A nanobody against ribosomal protein L9

A phenylalanine in a loop of the target, ringed by binder side chains, was the landmark of this site. The target was 50S ribosomal protein L9 from Bdellovibrio bacteriovorus, possibly a single domain of it, and the binder was a nanobody. Nothing was measured: the structures were predicted, and each effect came from comparing the modelled interfaces.

Target sequence: MQRVAEAKKKKALAERQELLNKINGTTVTFKLAAGETDKLFGTVTTTDISKELQKMGHSVDRRDIHLEEPIKVLGQHKAVVRYSEGMEAKIQIAVERA

Starting nanobody: EVQLVESGGGLVQPGGSLRLSCTTSTSFSNVASIGWYRQAPGKQRELVASIYSDGDTDYADSMKGRFTISRDNARNTVFLEMNNLTTEDTAVYYCNAYVWVGRIYVTAYWGQGTQVTVSS

Predicted structure:
């Protein structure tokens, strides 16, 4: 019983690390309308980023995605997918005028 | 499909006033922003004024103080009050709306335009 639990935990950690390796340094692109000052009509959230990553084939829970500030304008933004200390990936969020 | 119907354009003397209206075929609860652009012959289309769903407004600098945008949510209608008109204000005025099609995505709709002519 304990050997099976340890094997499952090791497999889960390996799968997360493999996912992080695949997404580290990638760009998630949103093509959105914006007002005259590049202000978006809404806010791009971690939920939106999670959904876009899912479309790219990467299953990442929104709670593991971190933004320094809400994304409210066009341009380049950074997000971090973090599971624990030392298990993280940095991704670029490109918000382009549609 | 959303339709925008403009009215209130016409001929006015310098110093005069006009009120433009634009009625949408959709509820303003579906509209992220609505407003007015204009295009004079040989010029690029330019913002006049917009009003956002949160009530925030955006005016081109040259229109500030002379033009006022407002809306009537119950009638799905946006208004542009234009005062102290000059010949420089002669243009086709277009109603423009951004309508939600997803959580962060919009589609733009444009009216057919209404002519405003300021002439002696």
């Amino acid at each position: 019983m304990q050997r099976v639990a340890e094997a499952k935990k090791k497999k889960a950690l390996a799968e997360r690390q493999e996912l992080l390796n695949k997404i580290n340094g990638t760009t998630v692109t949103f093509k959105l309308a914006a007002g005259e000052t590049d202000k978006l009509f809404g806010t791009v959230t971690t939920t939106d980023i999670s959904k876009e990553l899912q479309k790219m084939g990467h299953s990442v829970d929104r709670r593991d995605i971190h933004l320094e500030e809400p994304i409210k304008v066009l341009g380049q933004h950074k997000a971090v997918v973090r599971y624990s200390e030392g298990m993280e990936a940095k991704i670029q969020i490109a918000v382009e005028r549609a | 499909e959303v339709q925008l119907v403009e009215s209130g354009g016409g001929l006015v003397q310098p110093g005069g006033s006009l009120r433009l209206s634009c009625t949408t075929s959709t509820s303003f609860s579906n509209v992220a922003s609505i407003g007015w652009y204009r295009q004079a012959p040989g010029k690029q289309r330019e913002l006049v004024a917009s009003i956002y769903s949160d009530g925030d407004t955006d005016y081109a600098d040259s229109m500030k103080g002379r033009f006022t945008i407002s809306r009537d949510n119950a009638r799905n209608t946006v208004f542009l009050e234009m005062n102290n008109l000059t010949t420089e204000d002669t243009a086709v005025y277009y109603c423009n709306a951004y309508v939600w099609v997803g959580r962060i995505y919009v589609t733009a709709y444009w009216g057919q335009g209404t002519q405003v002519t300021v002439s002696s």

Residues are numbered sequentially along each chain, without an antibody scheme. The phenylalanine was target F41, approached by all three complementarity-determining regions (CDRs). Nearby, the target offered the nonpolar strand residues F30 and L32, the charged loop residues E36 and K39, and D48 on a helix. Every mutation was in the binder, and each design was built from and compared with the incumbent, the best design up to that point.

1. The mutations R103->Y and I104->K altered CDR3. R103 had formed a salt bridge with target D48 and a hydrogen bond to the backbone of target T43, while I104 lay against target F30, L32 and D48. Predicted binding was reduced, and the complex could not be modelled reliably. Tyrosine could not replace the salt bridge, and lysine brought charge to a largely nonpolar patch; either might have been responsible.

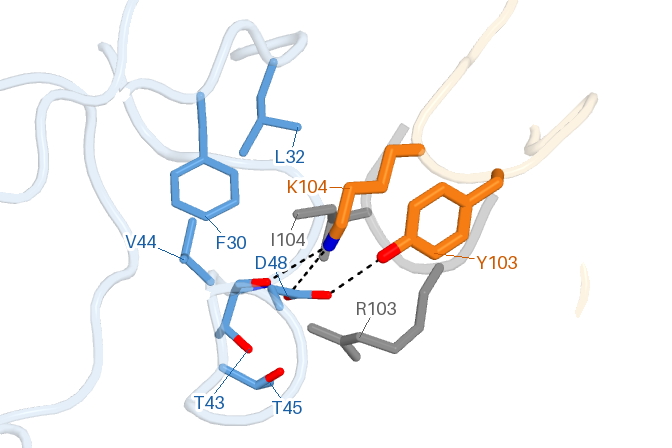
R103->Y and I104->K near target F30, L32, T43 and D48, with old side chains gray, new ones orange and target residues blue. Each close-up shows one of several predicted models, with close polar atoms joined by dashes; only those that persist from model to model count as bonds in the text.

2. A32->E changed a CDR1 residue touching target F41, and I104->S changed the isoleucine resting on target F30 and L32. The predicted effect was strongly negative, with no dependable binding geometry. A carboxylate beside the aromatic ring and a small hydroxyl in place of a branched hydrocarbon were both plausible costs.

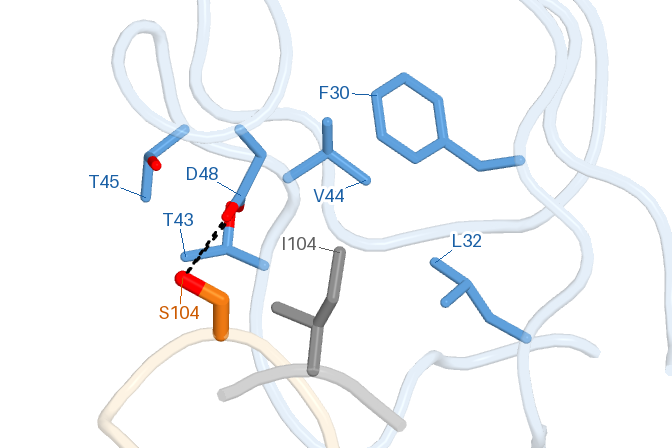
I104->S near target F30, L32 and D48.

3. W100->V and V106->W exchanged two CDR3 side chains, both in contact with target F41. The design scored far below the incumbent, and its placement on the target was uncertain. Since the composition was the same, the position of the bulk apparently mattered more than overall hydrophobicity.

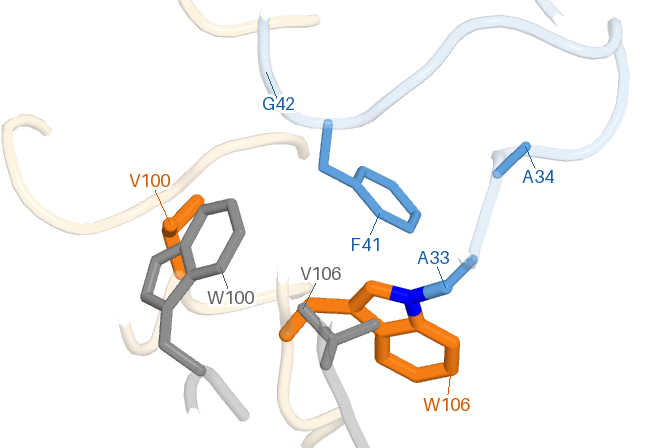
W100->V and V106->W near target A33 and F41.

4. Y52->S shortened a CDR2 residue that met target F41, and Y105->F removed the hydroxyl from a CDR3 residue that met target L32. The pair was predicted to weaken binding, and no trustworthy arrangement emerged. Serine may have been too short to reach F41, although the missing tyrosine hydroxyl could also have counted.

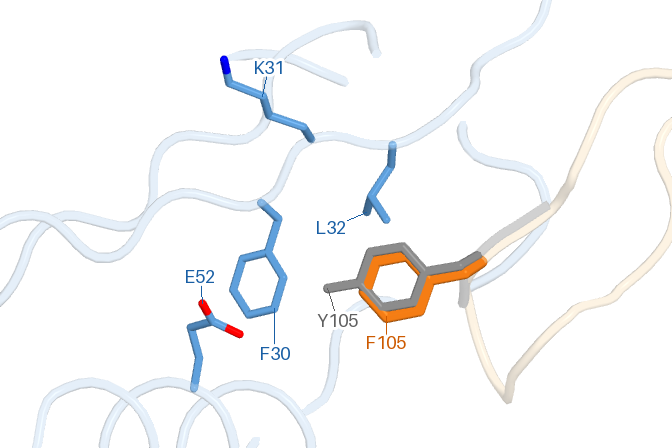
Y105->F near target F30, K31, L32 and E52.

5. Y52->L and Y105->K replaced the same tyrosines, the partners of target F41 and L32 respectively. Predicted binding was greatly reduced, and the model did not settle on a position for the nanobody. Branched leucine may have fitted poorly against F41, or flexible, charged lysine may have covered L32 less well than a ring.

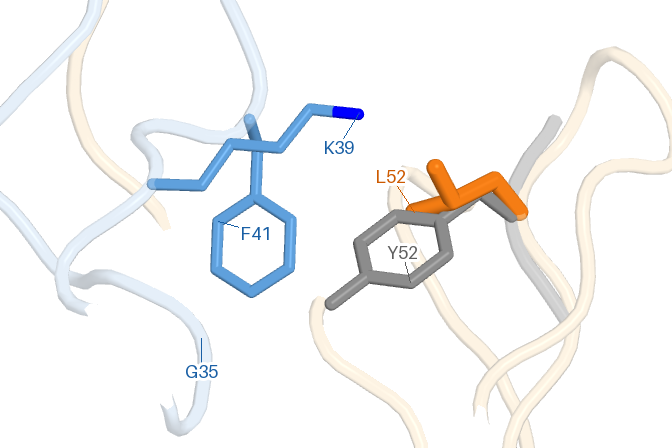
Y52->L near target G35, K39 and F41, with the variant overlaid on the earlier design's pose.

6. A32->G and Y52->F trimmed a methyl and a hydroxyl from two residues bordering target F41. Predicted binding was essentially unchanged, and the incumbent was retained. G32 only grazed F41, whereas F52 lay against both F41 and target K39. Either both groups were dispensable or a small loss offset a small gain.

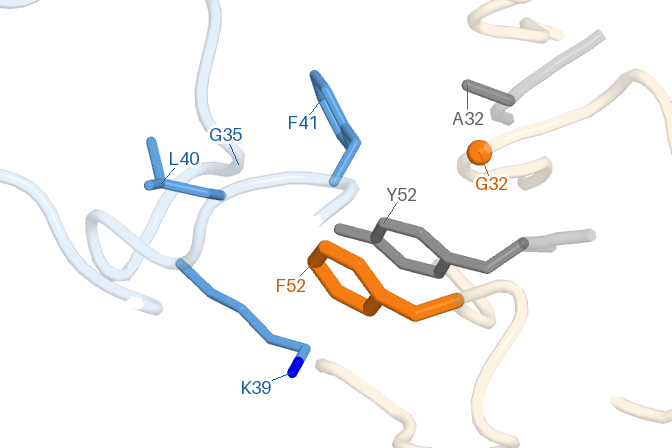
A32->G and Y52->F near target K39 and F41.

7. Y52->Q replaced the CDR2 ring beside target F41, and A108->K changed a CDR3 residue without lasting target contact. The predicted effect was positive, and this design became the incumbent. Q52 still met F41, K108 stayed clear of the target, and binder V106 lost its close contact with F41. A slimmer glutamine may have let the target loop sit more comfortably, but an indirect contribution from K108 could not be excluded.

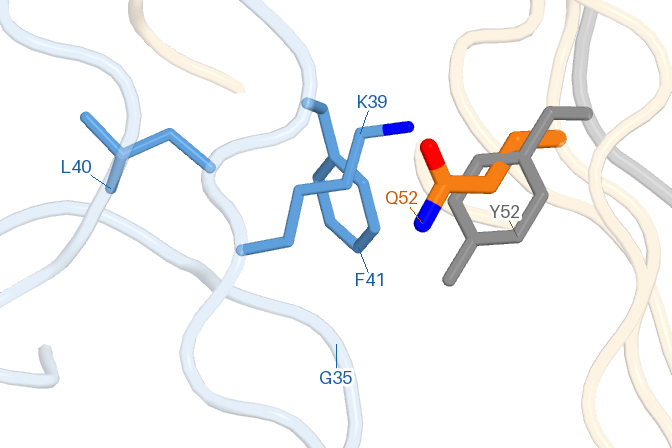
Y52->Q near target G35, K39, L40 and F41.

8. D58->F changed a CDR2 aspartate that brushed target E36, and V106->T changed a valine now only skimming target A33 and F41. Together they were expected to enhance affinity, and both passed into the new incumbent. F58 lay against target E36 and T37, T106 remained peripheral, and the hydrogen bond from binder framework residue Y37 to E36 disappeared. Exchanging a carboxylate near an acidic residue for a broad ring was the likelier source of the gain, though it was not tested alone.

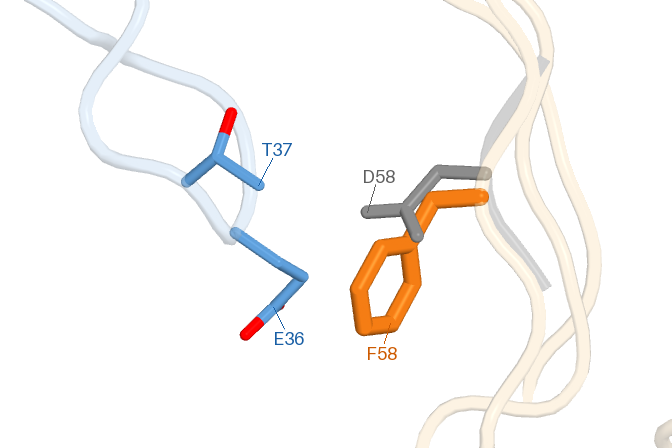
D58->F near target E36 and T37.

9. A32->V enlarged a neighbor of target F41, and Y98->W enlarged the CDR3 ring that touched target A33 and F41. This design scored far below the incumbent and yielded no credible docking geometry. Adding bulk at two points around the same phenylalanine may have overcrowded it.

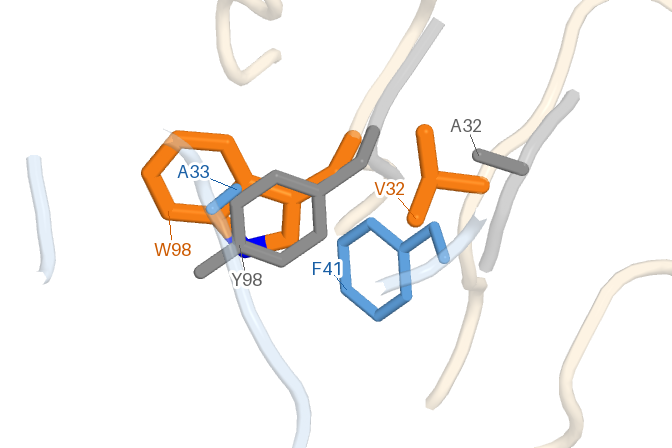
A32->V and Y98->W near target A33 and F41, with the variant overlaid on the earlier design's pose.

10. Y98->R replaced the ring against target A33 and F41, while T106->L lengthened a residue at the fringe of the same pair. A large loss of affinity was predicted, and the binding mode was left unresolved. Arginine may have been ill suited to this nonpolar surface, and leucine may have needed more room than was available.

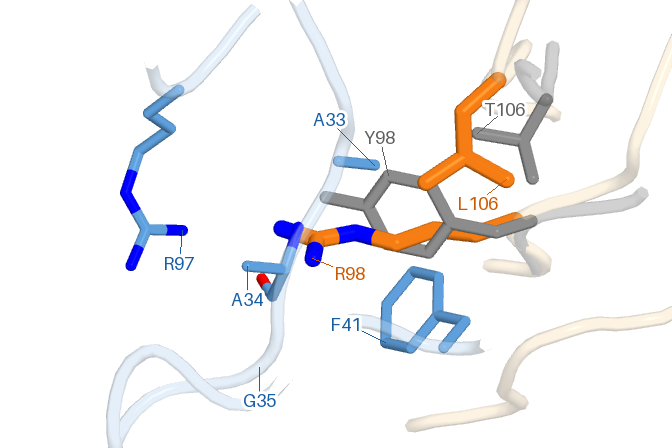
Y98->R and T106->L near target A33, F41 and R97, with the variant overlaid on the earlier design's pose.

11. F58->R replaced the ring over target E36 and T37, and R103->H replaced the arginine bonded to target T43 and D48. The predicted effect was negative. R58 kept only the T37 contact, and H103 made merely glancing contact with target T43, T45 and D48. Binder Y37 regained its hydrogen bond to E36, evidently without making up the difference. Shorter and mostly uncharged, histidine probably could not reproduce the bonds of arginine, though losing the ring at 58 may also have contributed.

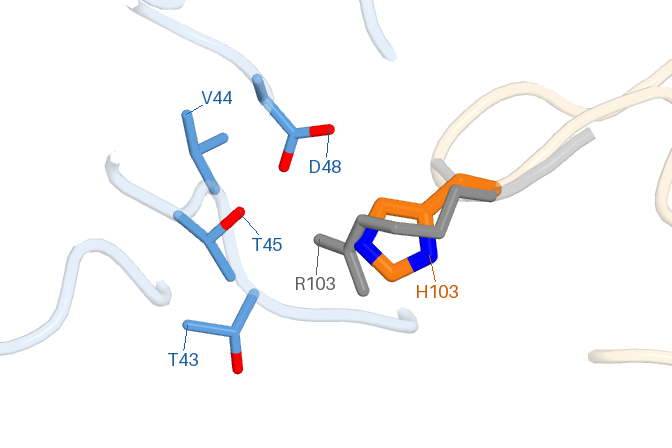
R103->H near target T43, V44, T45 and D48.

12. Y98->Q and Y105->Q put amides in place of the rings touching target A33 and F41, and target L32, respectively. The mutations were expected to reduce affinity sharply. Q98 still reached F41 but no longer A33, and Q105 stayed against L32. Most contacts thus survived, but narrow polar side chains presumably buried less nonpolar surface than the rings had.

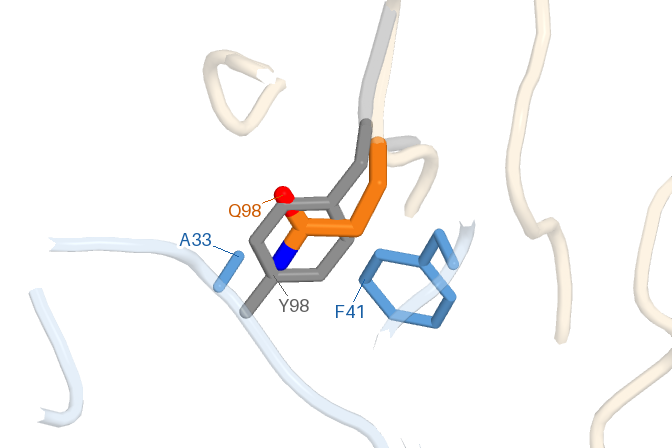
Y98->Q near target A33 and F41.

13. Q52->Y restored the original tyrosine and W100->F installed a smaller aromatic, both at positions touching target F41. Predicted binding was much reduced. Y52 met target G35 and F41 and hydrogen-bonded to the backbone of target E36, F100 remained on F41, and binder I104 gained contact with target G42. These added contacts did not explain the decline; a poorer fit of tyrosine or the smaller face of phenylalanine might have caused it.

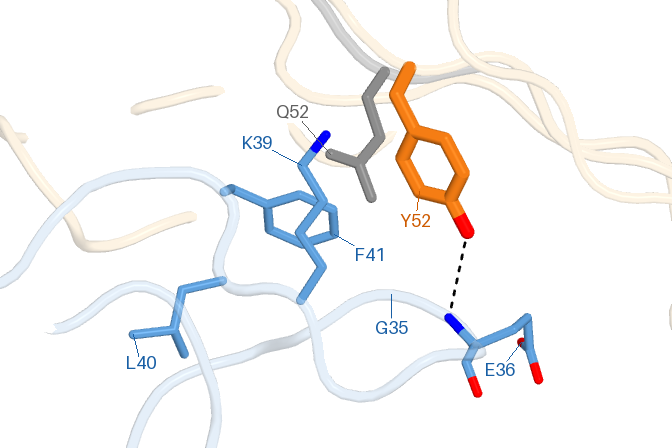
Q52->Y near target G35, E36, K39 and F41.

14. Y98->R removed the ring from target A33 and F41, and I104->T shortened the side chain lying on target F30, L32 and D48. The predicted effect was strongly negative, and the orientation of the nanobody was indeterminate. Both nonpolar patches had received more polar partners. Arginine at 98 had now accompanied two large losses, which suggested a poor fit without isolating it.

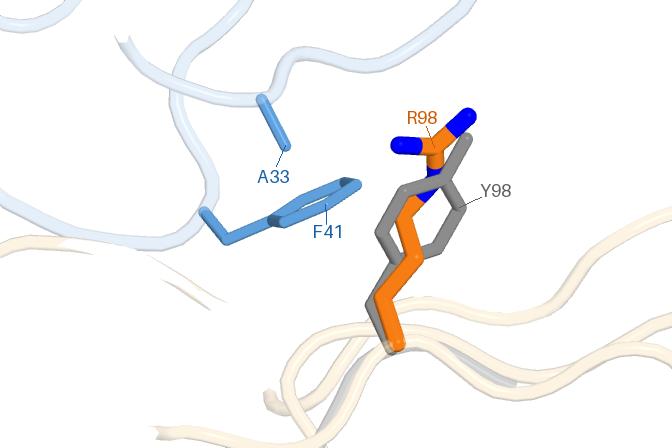
Y98->R near target A33 and F41, with the variant overlaid on the earlier design's pose.

15. R103->S removed the side chain bonded to target T43 and D48, and I104->F placed a ring where isoleucine had met target F30, L32 and D48. The design scored far below the incumbent, with no well-defined complex. Serine could not supply the salt bridge, and phenylalanine, although nonpolar, may have had the wrong shape.

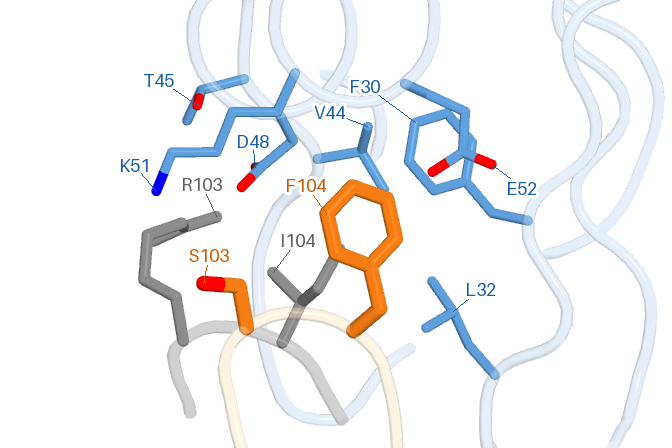
R103->S and I104->F near target F30, L32, T45 and D48, with the variant overlaid on the earlier design's pose.

16. Y98->V shrank the partner of target A33 and F41, and Y105->F made a conservative change beside target L32. They were predicted to weaken binding greatly. V98 touched F41 alone, binder T106 made closer contact with A33, and F105 stayed on L32. The lost reach at 98 seemed the likelier cause, although Y105->F had also been present in design 4 and could not be assumed harmless.

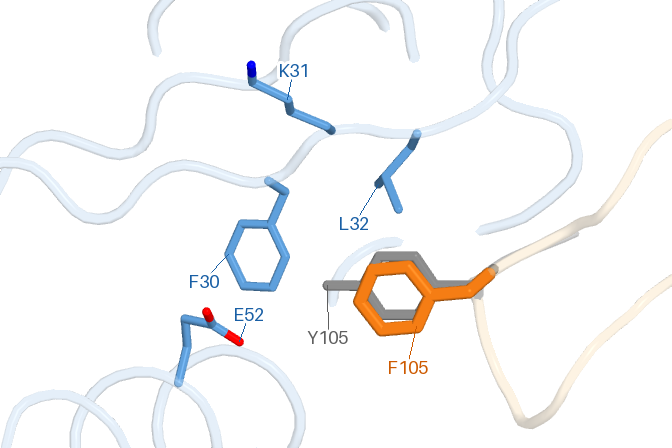
Y105->F near target F30, K31, L32 and E52.

17. I34->M in CDR1 and T107->E in CDR3 changed residues with no persistent contact with the target. Predicted binding was improved, and this design took over as incumbent. Neither new side chain engaged the target, so contacts offered no explanation. An effect on the support or conformation of the binding loops was possible.

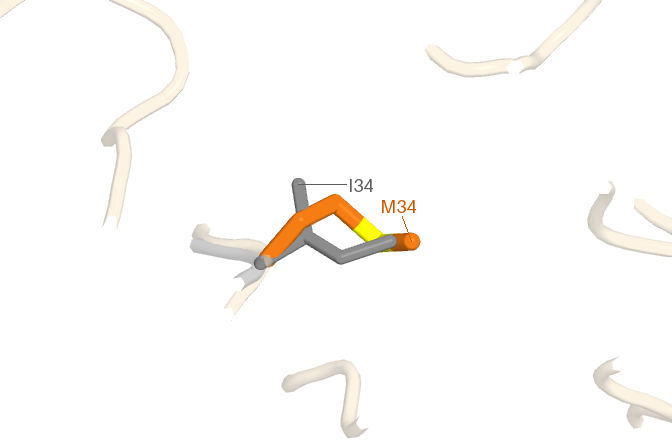
I34->M, with no target residue close enough to be drawn.

18. Q52->Y and F58->D returned two CDR2 residues to their starting identities; Q52 had touched target F41, and F58 target E36 and T37. The design scored far below the incumbent. Y52 met target G35, K39 and F41, while D58 touched and hydrogen-bonded to T37 but left E36. Because K108 and T106 were still present, the result implied that Q52, F58 or both were important, and that their companion mutations in designs 7 and 8 could not compensate.

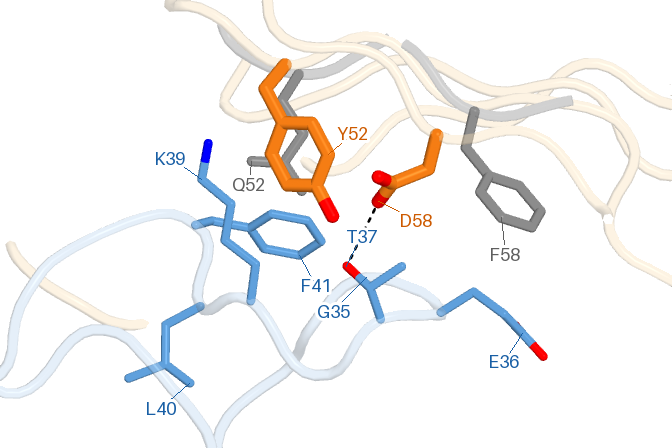
Q52->Y and F58->D near target G35, E36, T37, K39 and F41.

Design 17 was the best overall and scored far above the starting nanobody, with a confidently predicted interface. It carried I34->M, Y52->Q, D58->F, V106->T, T107->E and A108->K.

Final nanobody: EVQLVESGGGLVQPGGSLRLSCTTSTSFSNVASMGWYRQAPGKQRELVASIQSDGDTFYADSMKGRFTISRDNARNTVFLEMNNLTTEDTAVYYCNAYVWVGRIYTEKYWGQGTQVTVSS

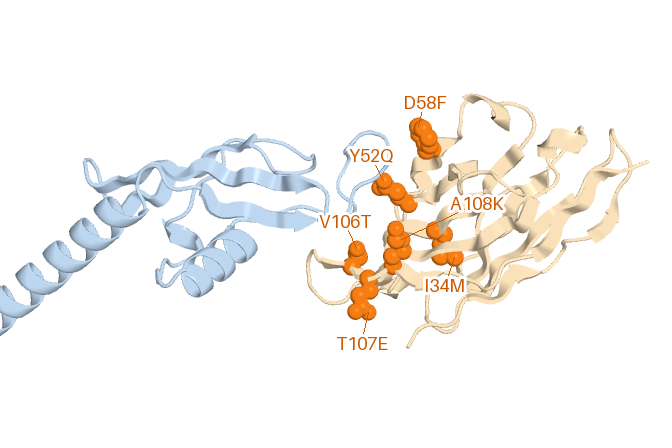
The whole final complex, with the target pale blue, the binder pale orange and the side chains that differ from the start as orange spheres.

The predictions favored a closely fitted enclosure for target F41: small binder residues at 32 and 33, glutamine at 52, and the rings of Y98 and W100, with Y98 also covering target A33. On the strand, they favored branched, nonpolar I104 against target F30 and L32, and tyrosine at 105 against L32. Long, cationic R103 suited target D48 and the T43 backbone. Binder D54 and D56 formed salt bridges with target K39, although neither was varied. Beside target E36 and T37, the preference was for an uncharged ring at 58, with framework L47 also touching E36.

The predictions disfavored added bulk around F41, charged or smaller replacements for Y98 and I104, loss of the arginine at 103, and aspartate at 58. Additional contacts or hydrogen bonds did not by themselves signal a better design. Because the mutations came in pairs, each preference at a single position remained an inference.